# Reshaping a minibinder against a bacterial molybdenum cofactor carrier

The target, a bacterial molybdenum cofactor carrier: MLLKIISGGQTGADRAALDAGLDAGFPIGGSCPVGRMAEDGPIDQRYNLLEIGGGYRQRTRKNVADGDGTAIFYDAYLQGGTEATVAFCIKQGKPYKLIDIALVTQTVAVDLLMDFVQQFNISILNVAGPRASGCPAIYDYVNQVISQVIQRSMAE

The starting design, a 64-residue minibinder with three helices: NEKEKNKEVLKVIQIDSIDPKHLRKRVKKGRKELKKIEKKYGKTKMTEALKSLLDIIQKALDEL

Structure prediction before any mutation:
């Protein structure tokens, strides 16, 4: 049973997932860098995130570790922090689900993530993907998909 | 025939597993499926992206 969404608080995929949780009144969390660094300035305090040392890499590693599984959104190519997330999932033996927004409709992505949550008994879902500047379409896609995953999980 | 191409591509991106031995097997299967797609439809940006994904996963597996 899905109970919580966690992410790193960066623009794009991270923010979209946290916003989906806040808008639905669903529990959110996660780790962010000391100083609450993000592309659009310091992460707003309404995102109840734990500040940790070691910059973006360490908070990414911790979010993978803290989640029961990770939904990884991307547009065609895994790059930067999103590539690192995949590597952390594999090295930590954590379940992950890859969603290429160029190939997968939002409807199909919701079905895939509902199946993923059920298959691995995920209570804490970590969400990762590119920042907004790297993928302009990512926020709307992830926000709509995670909102629907939350709604379907709450209806259970 | 865009729907059929997407269906074959989706088979490749379903390479999620927590067991490294199982994941290595899925990467091999994914590379075989990717070659079939390239033979049927040619090399495209999509097939190049899928090769990149498989290479990233293999790199992580090699570092275990």
């Amino acid at each position: 049973m899905l109970l919580k969404i966690i992410s790193g608080g960066q623009t794009g995929a991270d923010r979209a997932a946290l916003d989906a949780g806040l808008d639905a009144g669903f529990p959110i969390g996660g780790s962010c860098p000391v100083g609450r660094m993000a592309e659009d300035g310091p992460i707003d305090q309404r995102y109840n995130l734990l500040e940790i040392g070691g910059g973006y890499r360490q908070r990414t590693r911790k979010n993978v570790a803290d989640g029961d599984g990770t939904a990884i959104f991307y547009d065609a190519y895994l790059q930067g922090g999103t590539e690192a997330t995949v590597a952390f999932c594999i090295k930590q033996g954590k379940p992950y689900k890859l969603i290429d927004i160029a190939l997968v409709t939002q409807t199909v992505a919701v079905d895939l993530l509902m199946d993923f949550v059920q298959q691995f008994n995920i209570s804490i879902l970590n969400v990762a993907g590119p920042r907004a500047s790297g993928c302009p379409a990512i926020y709307d896609y992830v926000n709509q998909v995670i909102s629907q995953v939350i709604q379907r999980s709450m209806a259970e | 025939n865009e729907k059929e191409k997407n269906k074959e591509v989706l088979k490749v991106i379903q390479i999620d597993s927590i067991d490294p031995k199982h994941l290595r097997k899925r990467v091999k299967k994914g590379r075989k499926e990717l070659k079939k797609i390239e033979k049927k439809y040619g090399k495209t940006k999509m097939t190049e992206a899928l090769k990149s994904l498989l290479d990233i996963i293999q790199k992580a597996l090699d570092e275990l």

The site centres on a target strand bearing Tyr96, Lys97 and Leu98. Beside it lie a helix presenting Glu83, Ala87, Ile90 and Lys91, and loops carrying Ala76, Tyr77, Leu78 and Leu103. The binder's first helix meets the strand, while its third runs across the loops and the target helix.

All structures and binding outcomes here are computed predictions, and none comes from an experiment. Each candidate is made from the working design, the best so far, and compared with it.

## 1. Lys45Arg and Ala49Ile

What happens when the binder's third helix takes Lys45Arg and Ala49Ile together?

Predicted binding is far weaker, and both are discarded. Binder residue 45 only grazes target Tyr77 as either lysine or arginine. Ile49 rests against target Ala76 and Tyr77, as the alanine does. A branched side chain may be too bulky so close to this loop, though the pair leaves the cause uncertain.

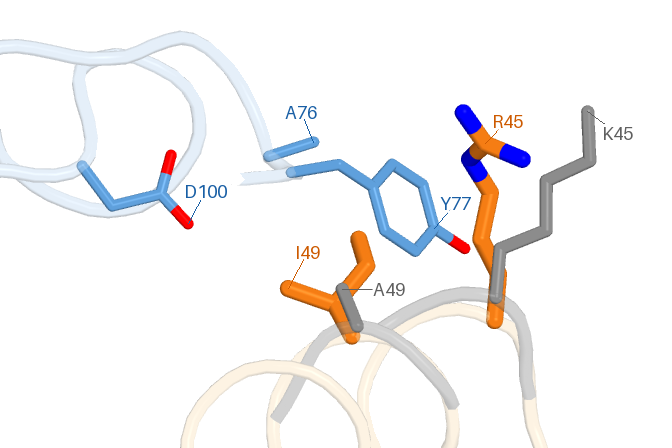
Ala49Ile and Lys45Arg near target Ala76, Tyr77 and Asp100, with old side chains gray, new ones orange and target residues blue. Dashes in these pictures mark polar contacts in a single prediction; the text goes by what most predictions agree on, which may be fewer bonds.

## 2. Ile56Trp

How does Ile56Trp, midway along the binder's third helix, fare?

It weakens predicted binding greatly, so Ile56 stays. Both side chains lie against target Leu78 and Glu83. The large indole ring finds no new partner, which suggests that it adds bulk where isoleucine already fills the space.

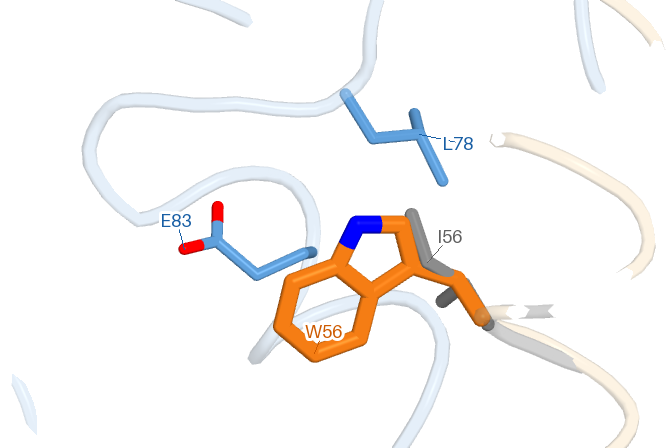
Ile56Trp with target Leu78 and Glu83.

## 3. Asp16Glu and Arg26Ser

What follows from Asp16Glu in the binder's first helix and Arg26Ser in its second?

Predicted binding is stronger, and this candidate becomes the working design. Glu16 preserves the aspartate's contact with target Tyr96 and its salt bridge to Lys97. Longer by a methylene group, it also packs against Lys97 and Leu98 and forms a hydrogen bond to the Leu98 backbone. Binder residue 26 has no lasting target contact in either form, so the added reach is the likelier explanation, although it is not tested alone.

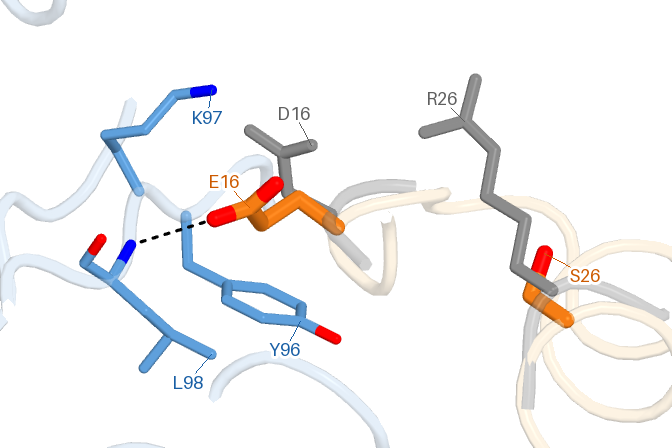
Asp16Glu and Arg26Ser, with target Tyr96, Lys97 and Leu98.

## 4. Ile15Phe and Leu61Ala

What if Ile15Phe enlarges a side chain in the binder's first helix while Leu61Ala trims one in its third?

The result is much weaker predicted binding, and neither is kept. Phe15 leans on target Tyr96 but lacks the isoleucine's backbone hydrogen bond to it and its contact with Leu98. Binder Glu16 loses much of its hold on the strand, though Ser17 gains contact with target Tyr96 and a hydrogen bond to the Lys94 backbone. Binder residue 61 still only brushes target Ile90. The ring may displace the first helix, but Leu61Ala could also contribute.

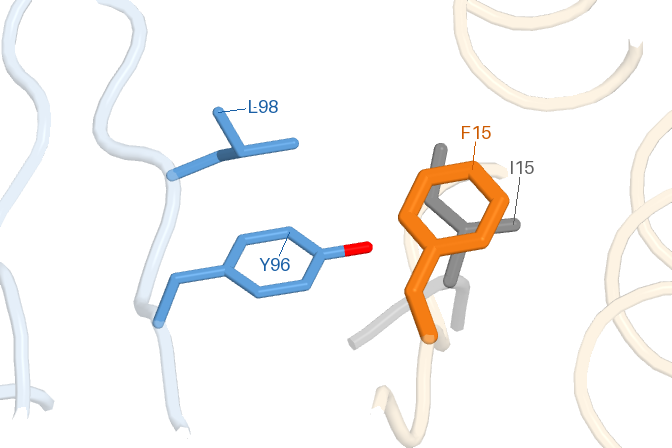
Ile15Phe with target Tyr96 and Leu98.

## 5. Glu48Lys

What does the charge reversal Glu48Lys do in the binder's third helix?

Predicted binding is about the same, and Glu48 remains. Either side chain just skims target Tyr77, so charge here seems to matter little. The backbone hydrogen bond from binder Ile15 to target Tyr96 disappears, suggesting that its loss alone need not be costly.

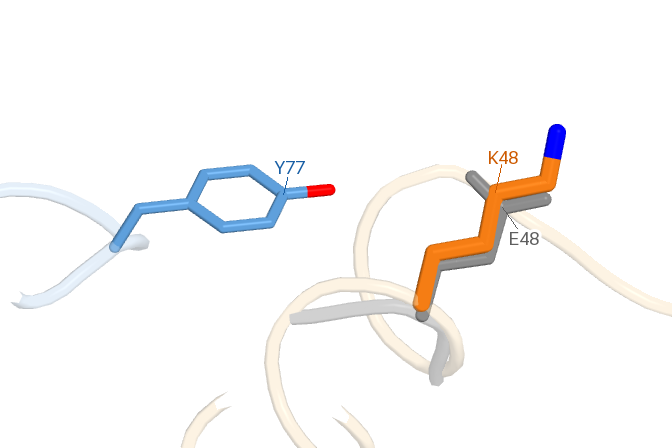
Glu48Lys beside target Tyr77.

## 6. Glu16Arg

What does the charge reversal Glu16Arg do in the binder's first helix?

It makes predicted binding far weaker and is rejected. The glutamate's packing along the target strand, salt bridge to Lys97 and hydrogen bond to Leu98 give way to a glancing contact with Gln119. Binder Ile15 also loses its backbone bond to target Tyr96, and a new hydrogen bond from binder Gln14 to Lys97 does not compensate. The positive charge of Lys97 plausibly repels the arginine.

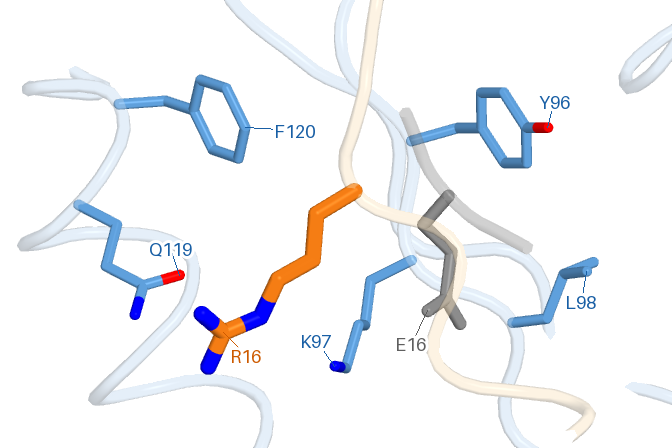
Glu16Arg with target Tyr96, Lys97, Leu98, Gln119 and Phe120.

## 7. Ile15Val, Leu23Arg and Leu61Val

How do Ile15Val, Leu23Arg and Leu61Val, one in each binder helix, act together?

They weaken predicted binding, and the working design stands. Binder Val15 falls out of contact, Glu16 loses its packing against target Lys97 and its bond to Leu98, and binder Ile18 leaves target Pro95. Target Ile90 stays covered: Arg23 meets it as the leucine does, and binder Val61 and Leu64 now press on it too. The losses cluster along the strand, hinting at a loosened first helix, but no single substitution can be blamed.

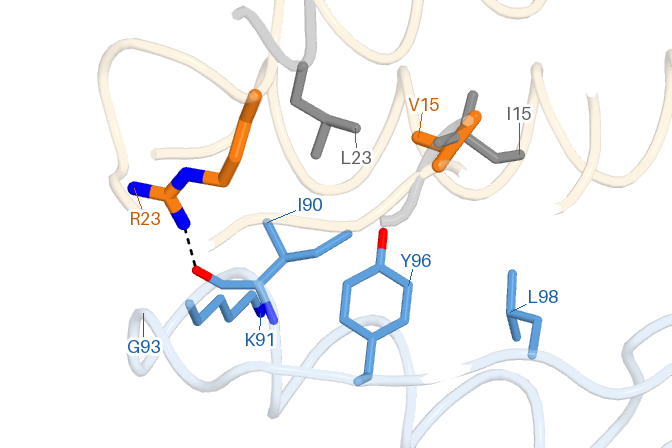
Leu23Arg and Ile15Val with target Ile90, Lys91, Gly93, Tyr96 and Leu98.

## 8. Ser17Phe

What comes of adding an aromatic ring to the binder's first helix with Ser17Phe?

Predicted binding is weaker, so serine is retained. Phe17 packs against target Tyr96, which the serine hardly reaches. In exchange, binder Ile15 loses its backbone bond to Tyr96, and Glu16 loses its Tyr96 contact and its bond to target Leu98. The ring appears to win its place at its neighbours' expense.

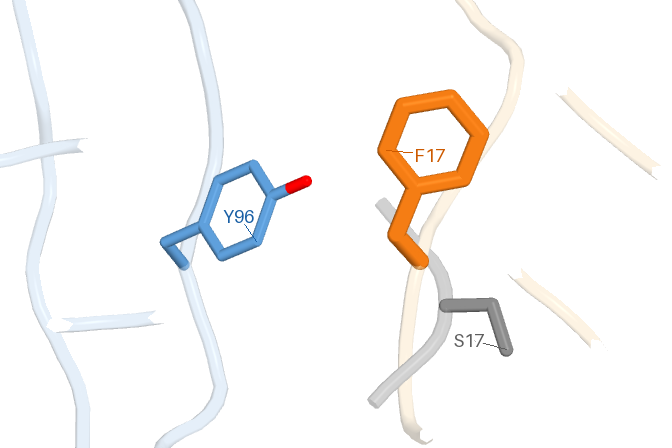
Ser17Phe beside target Tyr96.

## 9. Gln14Leu, Glu16Leu and Leu64Ile

What is the effect of Gln14Leu and Glu16Leu in the binder's first helix, with Leu64Ile at its C-terminus?

Predicted binding is stronger, and all three are carried forward. Leu14 reaches target Leu112, whereas the glutamine has no stable partner. Leu16 gives up the glutamate's contacts, including the Lys97 salt bridge, and takes over from binder Ile15 in forming a backbone hydrogen bond to target Tyr96. Ile64 keeps target Lys91 and adds Ile90.

Elsewhere, binder Leu10, Ile13 and Leu61 settle against target Val104, Leu98 and Ile90, respectively. Broader hydrophobic packing seems to outweigh the lost salt bridge, though the credit belongs to the set.

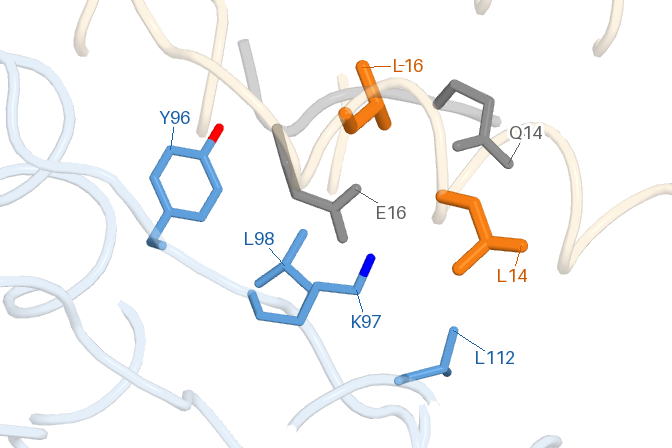
Glu16Leu and Gln14Leu with target Tyr96, Lys97, Leu98 and Leu112.

## 10. Glu63Asp

How does the binder respond to Glu63Asp at the end of its third helix?

Predicted binding is essentially unchanged, and Glu63 stays. The shorter acid keeps both the packing and the salt bridge with target Lys91, whose flexible side chain can probably adjust to either length.

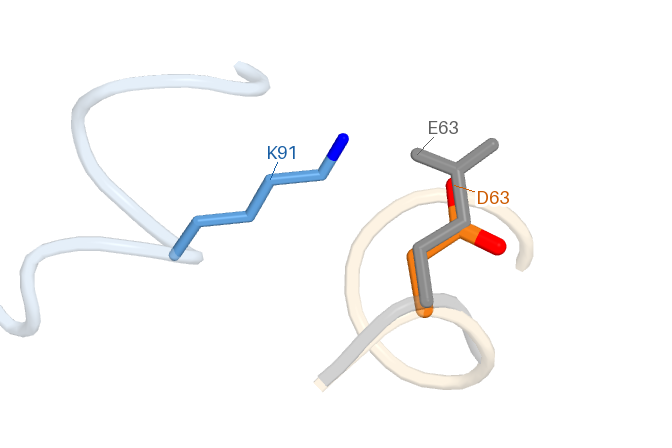
Glu63Asp with target Lys91.

## 11. Leu14Ala and Ser52Ala

What happens with Leu14Ala in the binder's first helix and Ser52Ala in its third?

Predicted binding holds about level, and neither is adopted. Ala14 no longer reaches target Leu112, while Ala52 sits against Tyr77 as the serine does. Binder Leu10 shifts from target Val104 to Leu103, which binder Val9 leaves. The Leu112 contact looks dispensable, unless the helix-favoring alanine at 52 offsets its loss.

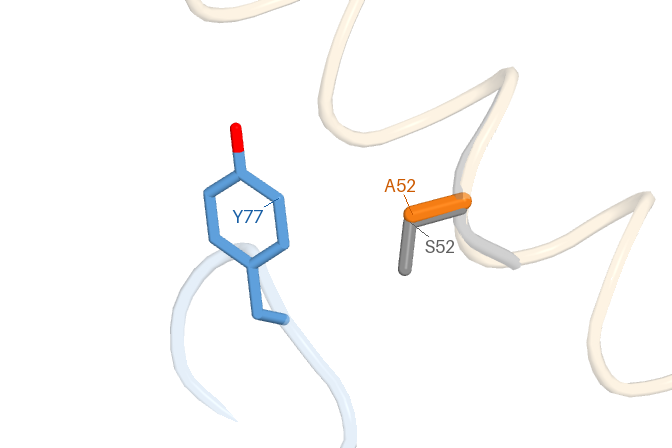
Ser52Ala beside target Tyr77.

## 12. Met46Arg

What does Met46Arg, early in the binder's third helix, change?

It strengthens predicted binding and joins the working design. Arg46 keeps the methionine's contact with target Leu103 and adds a salt bridge to Asp100, although binder Val9 loses touch with Leu103. Arginine probably suits this spot because its aliphatic stem can lie along the leucine while its charged tip reaches the acid.

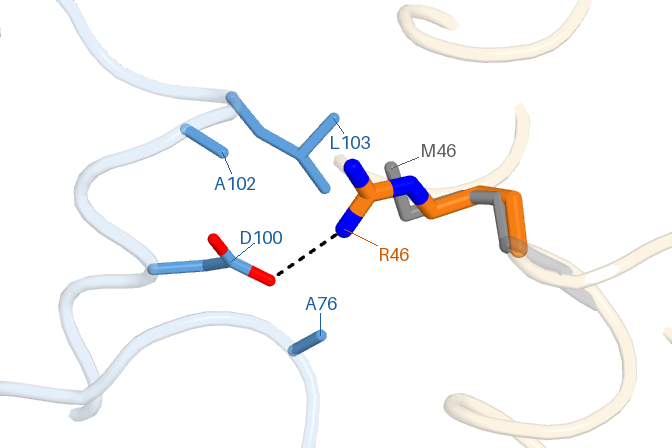
Met46Arg with target Ala76, Asp100, Ala102 and Leu103.

## 13. Ile15Ala

What results from trimming a side chain in the binder's first helix with Ile15Ala?

There is no appreciable change in predicted binding, and Ile15 is left in place. Neither side chain engages the target consistently. With binder Leu16 now supplying the backbone bond to target Tyr96, position 15 appears to have moved out of the interface.

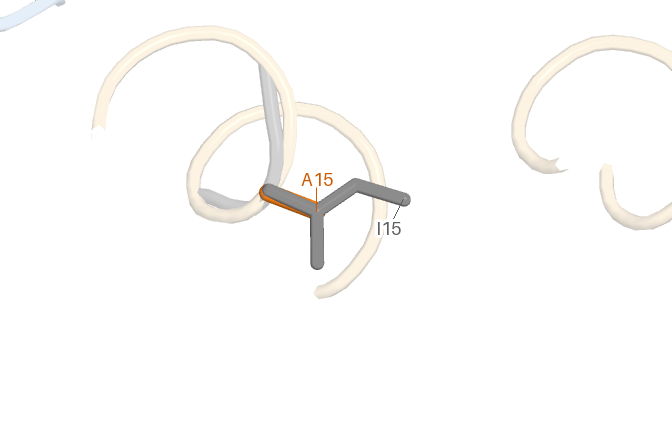
Ile15Ala, with no target residue near enough to be drawn.

## 14. Lys51Glu

How does reversing a charge in the binder's third helix with Lys51Glu turn out?

Predicted binding stays much the same, so the working design keeps Lys51. Neither residue has a regular partner on the target, which probably explains the tolerance. Binder Pro20 picks up a contact with target Gly93, to no evident benefit.

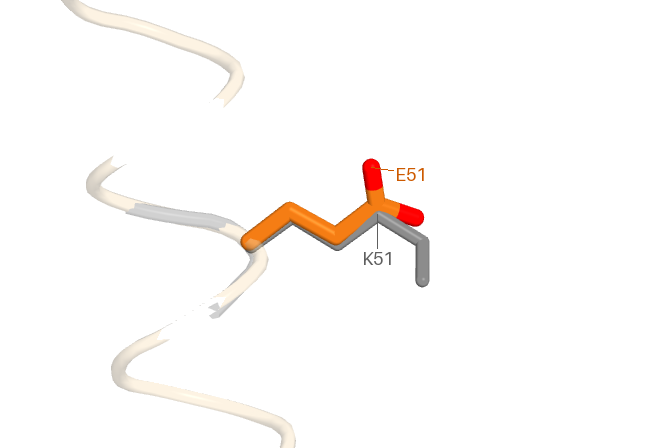
Lys51Glu, with no target residue within drawing range.

## 15. Ile57Lys

What if Ile57Lys places a positive charge in the binder's third helix?

Predicted binding becomes far weaker, and the candidate is dropped. Lys57 maintains the contact with target Ile90 and adds packing and a hydrogen bond with Tyr96, while binder Ile13 loses target Leu98. Taking a charged amine out of water and into this largely nonpolar patch likely costs more than a hydrogen bond repays.

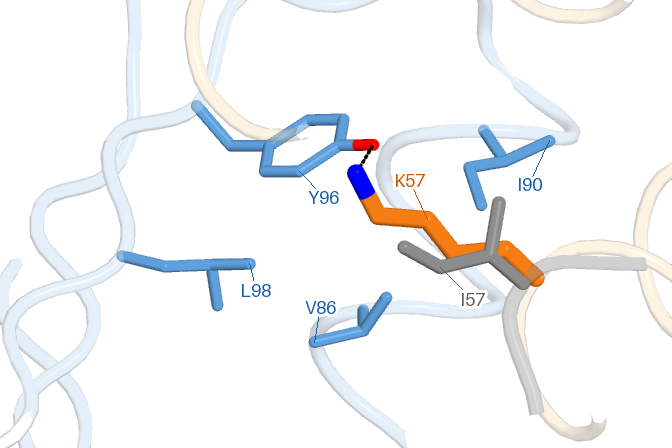
Ile57Lys with target Val86, Ile90, Tyr96 and Leu98.

## 16. Ile57Met and Glu63Trp

How do Ile57Met and Glu63Trp, both in the binder's third helix, fare?

This pair gives weaker predicted binding and is set aside. Met57 extends beyond target Ile90 to Tyr96 and Leu98. Trp63 still lies against target Lys91 but cannot form the salt bridge, and binder Ile64 loses target Ile90. The missing charge pair is a plausible cause, as is methionine's greater flexibility, and this candidate cannot separate them.

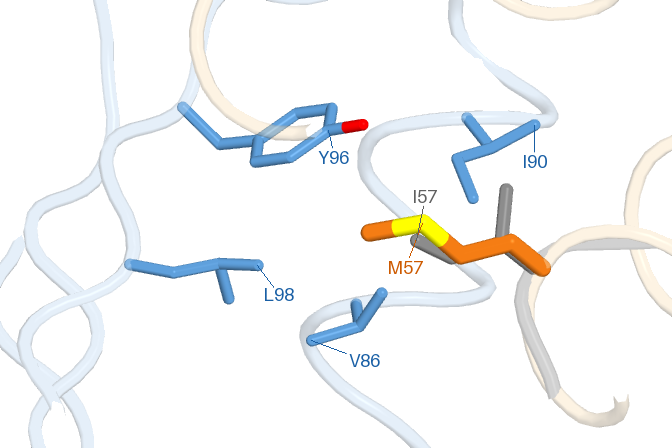
Ile57Met with target Val86, Ile90, Tyr96 and Leu98.

## 17. Leu14Lys and Glu63Pro

What follows from Leu14Lys in the binder's first helix and Glu63Pro in its third?

Predicted binding weakens, and neither goes forward. Lys14 only brushes the leucine's partner, target Leu112. Pro63 loses target Lys91 altogether, and binder Ile64 comes away from Ile90 and Lys91, though the backbone of binder Ala60 gains a hydrogen bond to Lys91. Proline lacks the amide hydrogen a helix needs. Since alanine at 14 appears tolerated, a disrupted helix end is the likelier cause.

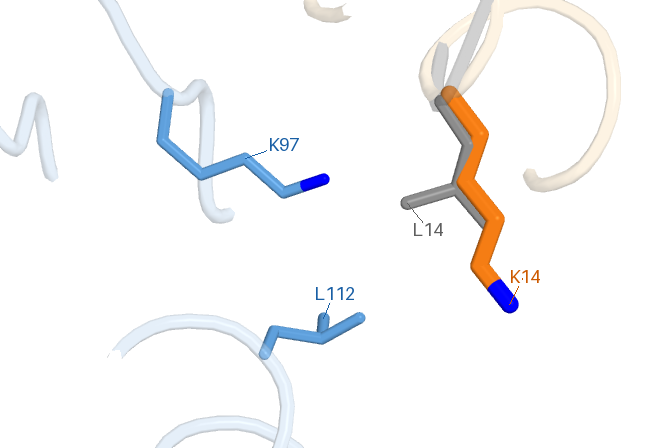
Leu14Lys with target Lys97 and Leu112.

## 18. Leu10Ala and Leu53His

What happens when Leu10Ala in the binder's first helix accompanies Leu53His in its third?

Predicted binding is far weaker, so both leucines stay. Ala10 loses target Val104 and scarcely reaches Leu103. His53 keeps target Leu78 but trades Leu98 for Tyr74 and a hydrogen bond to the Ala76 backbone. Binder Ala49 and Ser52 lose target Ala76 and Tyr77, respectively. A polar ring between the target's leucines may unseat the third helix, though the smaller residue at 10 could share the blame.

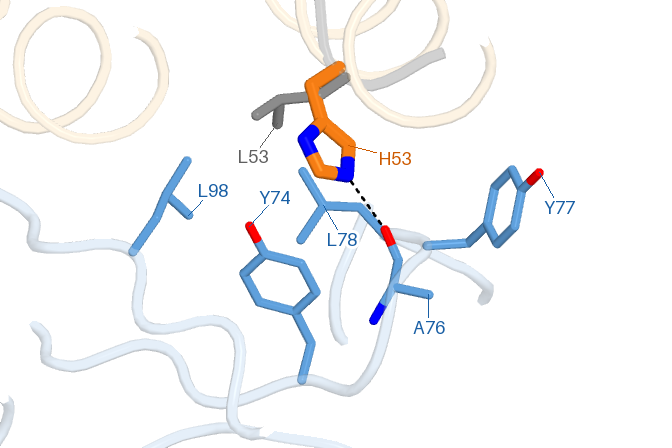
Leu53His with target Tyr74, Ala76, Tyr77, Leu78 and Leu98.

## The final design and what the target favors

The best design overall is candidate 12: NEKEKNKEVLKVILILSIDPKHLRKSVKKGRKELKKIEKKYGKTKRTEALKSLLDIIQKALDEI

It differs from the start by Gln14Leu, Asp16Leu, Arg26Ser, Met46Arg and Leu64Ile. Its predicted binding is far stronger than the starting design's, and its interface is modelled with confidence.

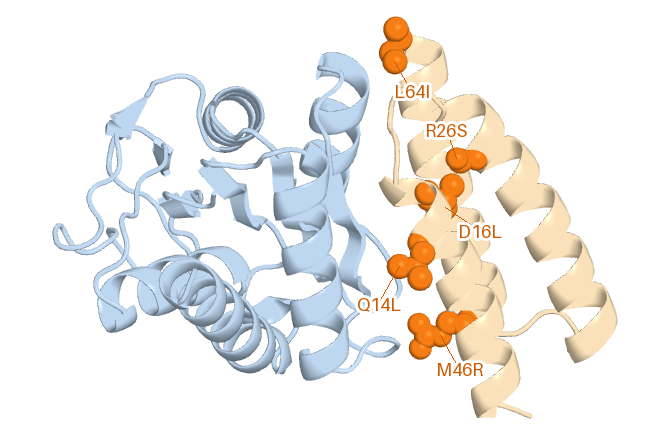
The whole final complex, with the target pale blue, the binder pale orange and side chains that differ from the start as orange spheres.

The predictions favor a binder whose third helix lays medium-sized aliphatic side chains on the target: Leu53 against Leu78 and Leu98, Ile56 against Leu78, and Ile57, Leu61 and Ile64 around Ile90. Small residues at binder positions 49 and 52 suit the loop bearing target Tyr77. Salt bridges flank this patch, from binder Arg46 to target Asp100 and from either acid at binder position 63 to target Lys91.

In the first helix, the predictions favor a backbone hydrogen bond to target Tyr96, with binder Leu10 and Ile13 covering target Val104 and Leu98. Binder position 16 can carry glutamate paired with target Lys97, or leucine in the more hydrophobic arrangement that does better. Positions 48 and 51 tolerate charge reversal, and position 15 accepts alanine once it leaves the interface.

The predictions disfavor arginine at 16, lysine at 57 and aromatic bulk at 17 or 56. With less certainty, because each comes with another substitution, they also argue against isoleucine at 49, histidine at 53 and removing the acid at 63.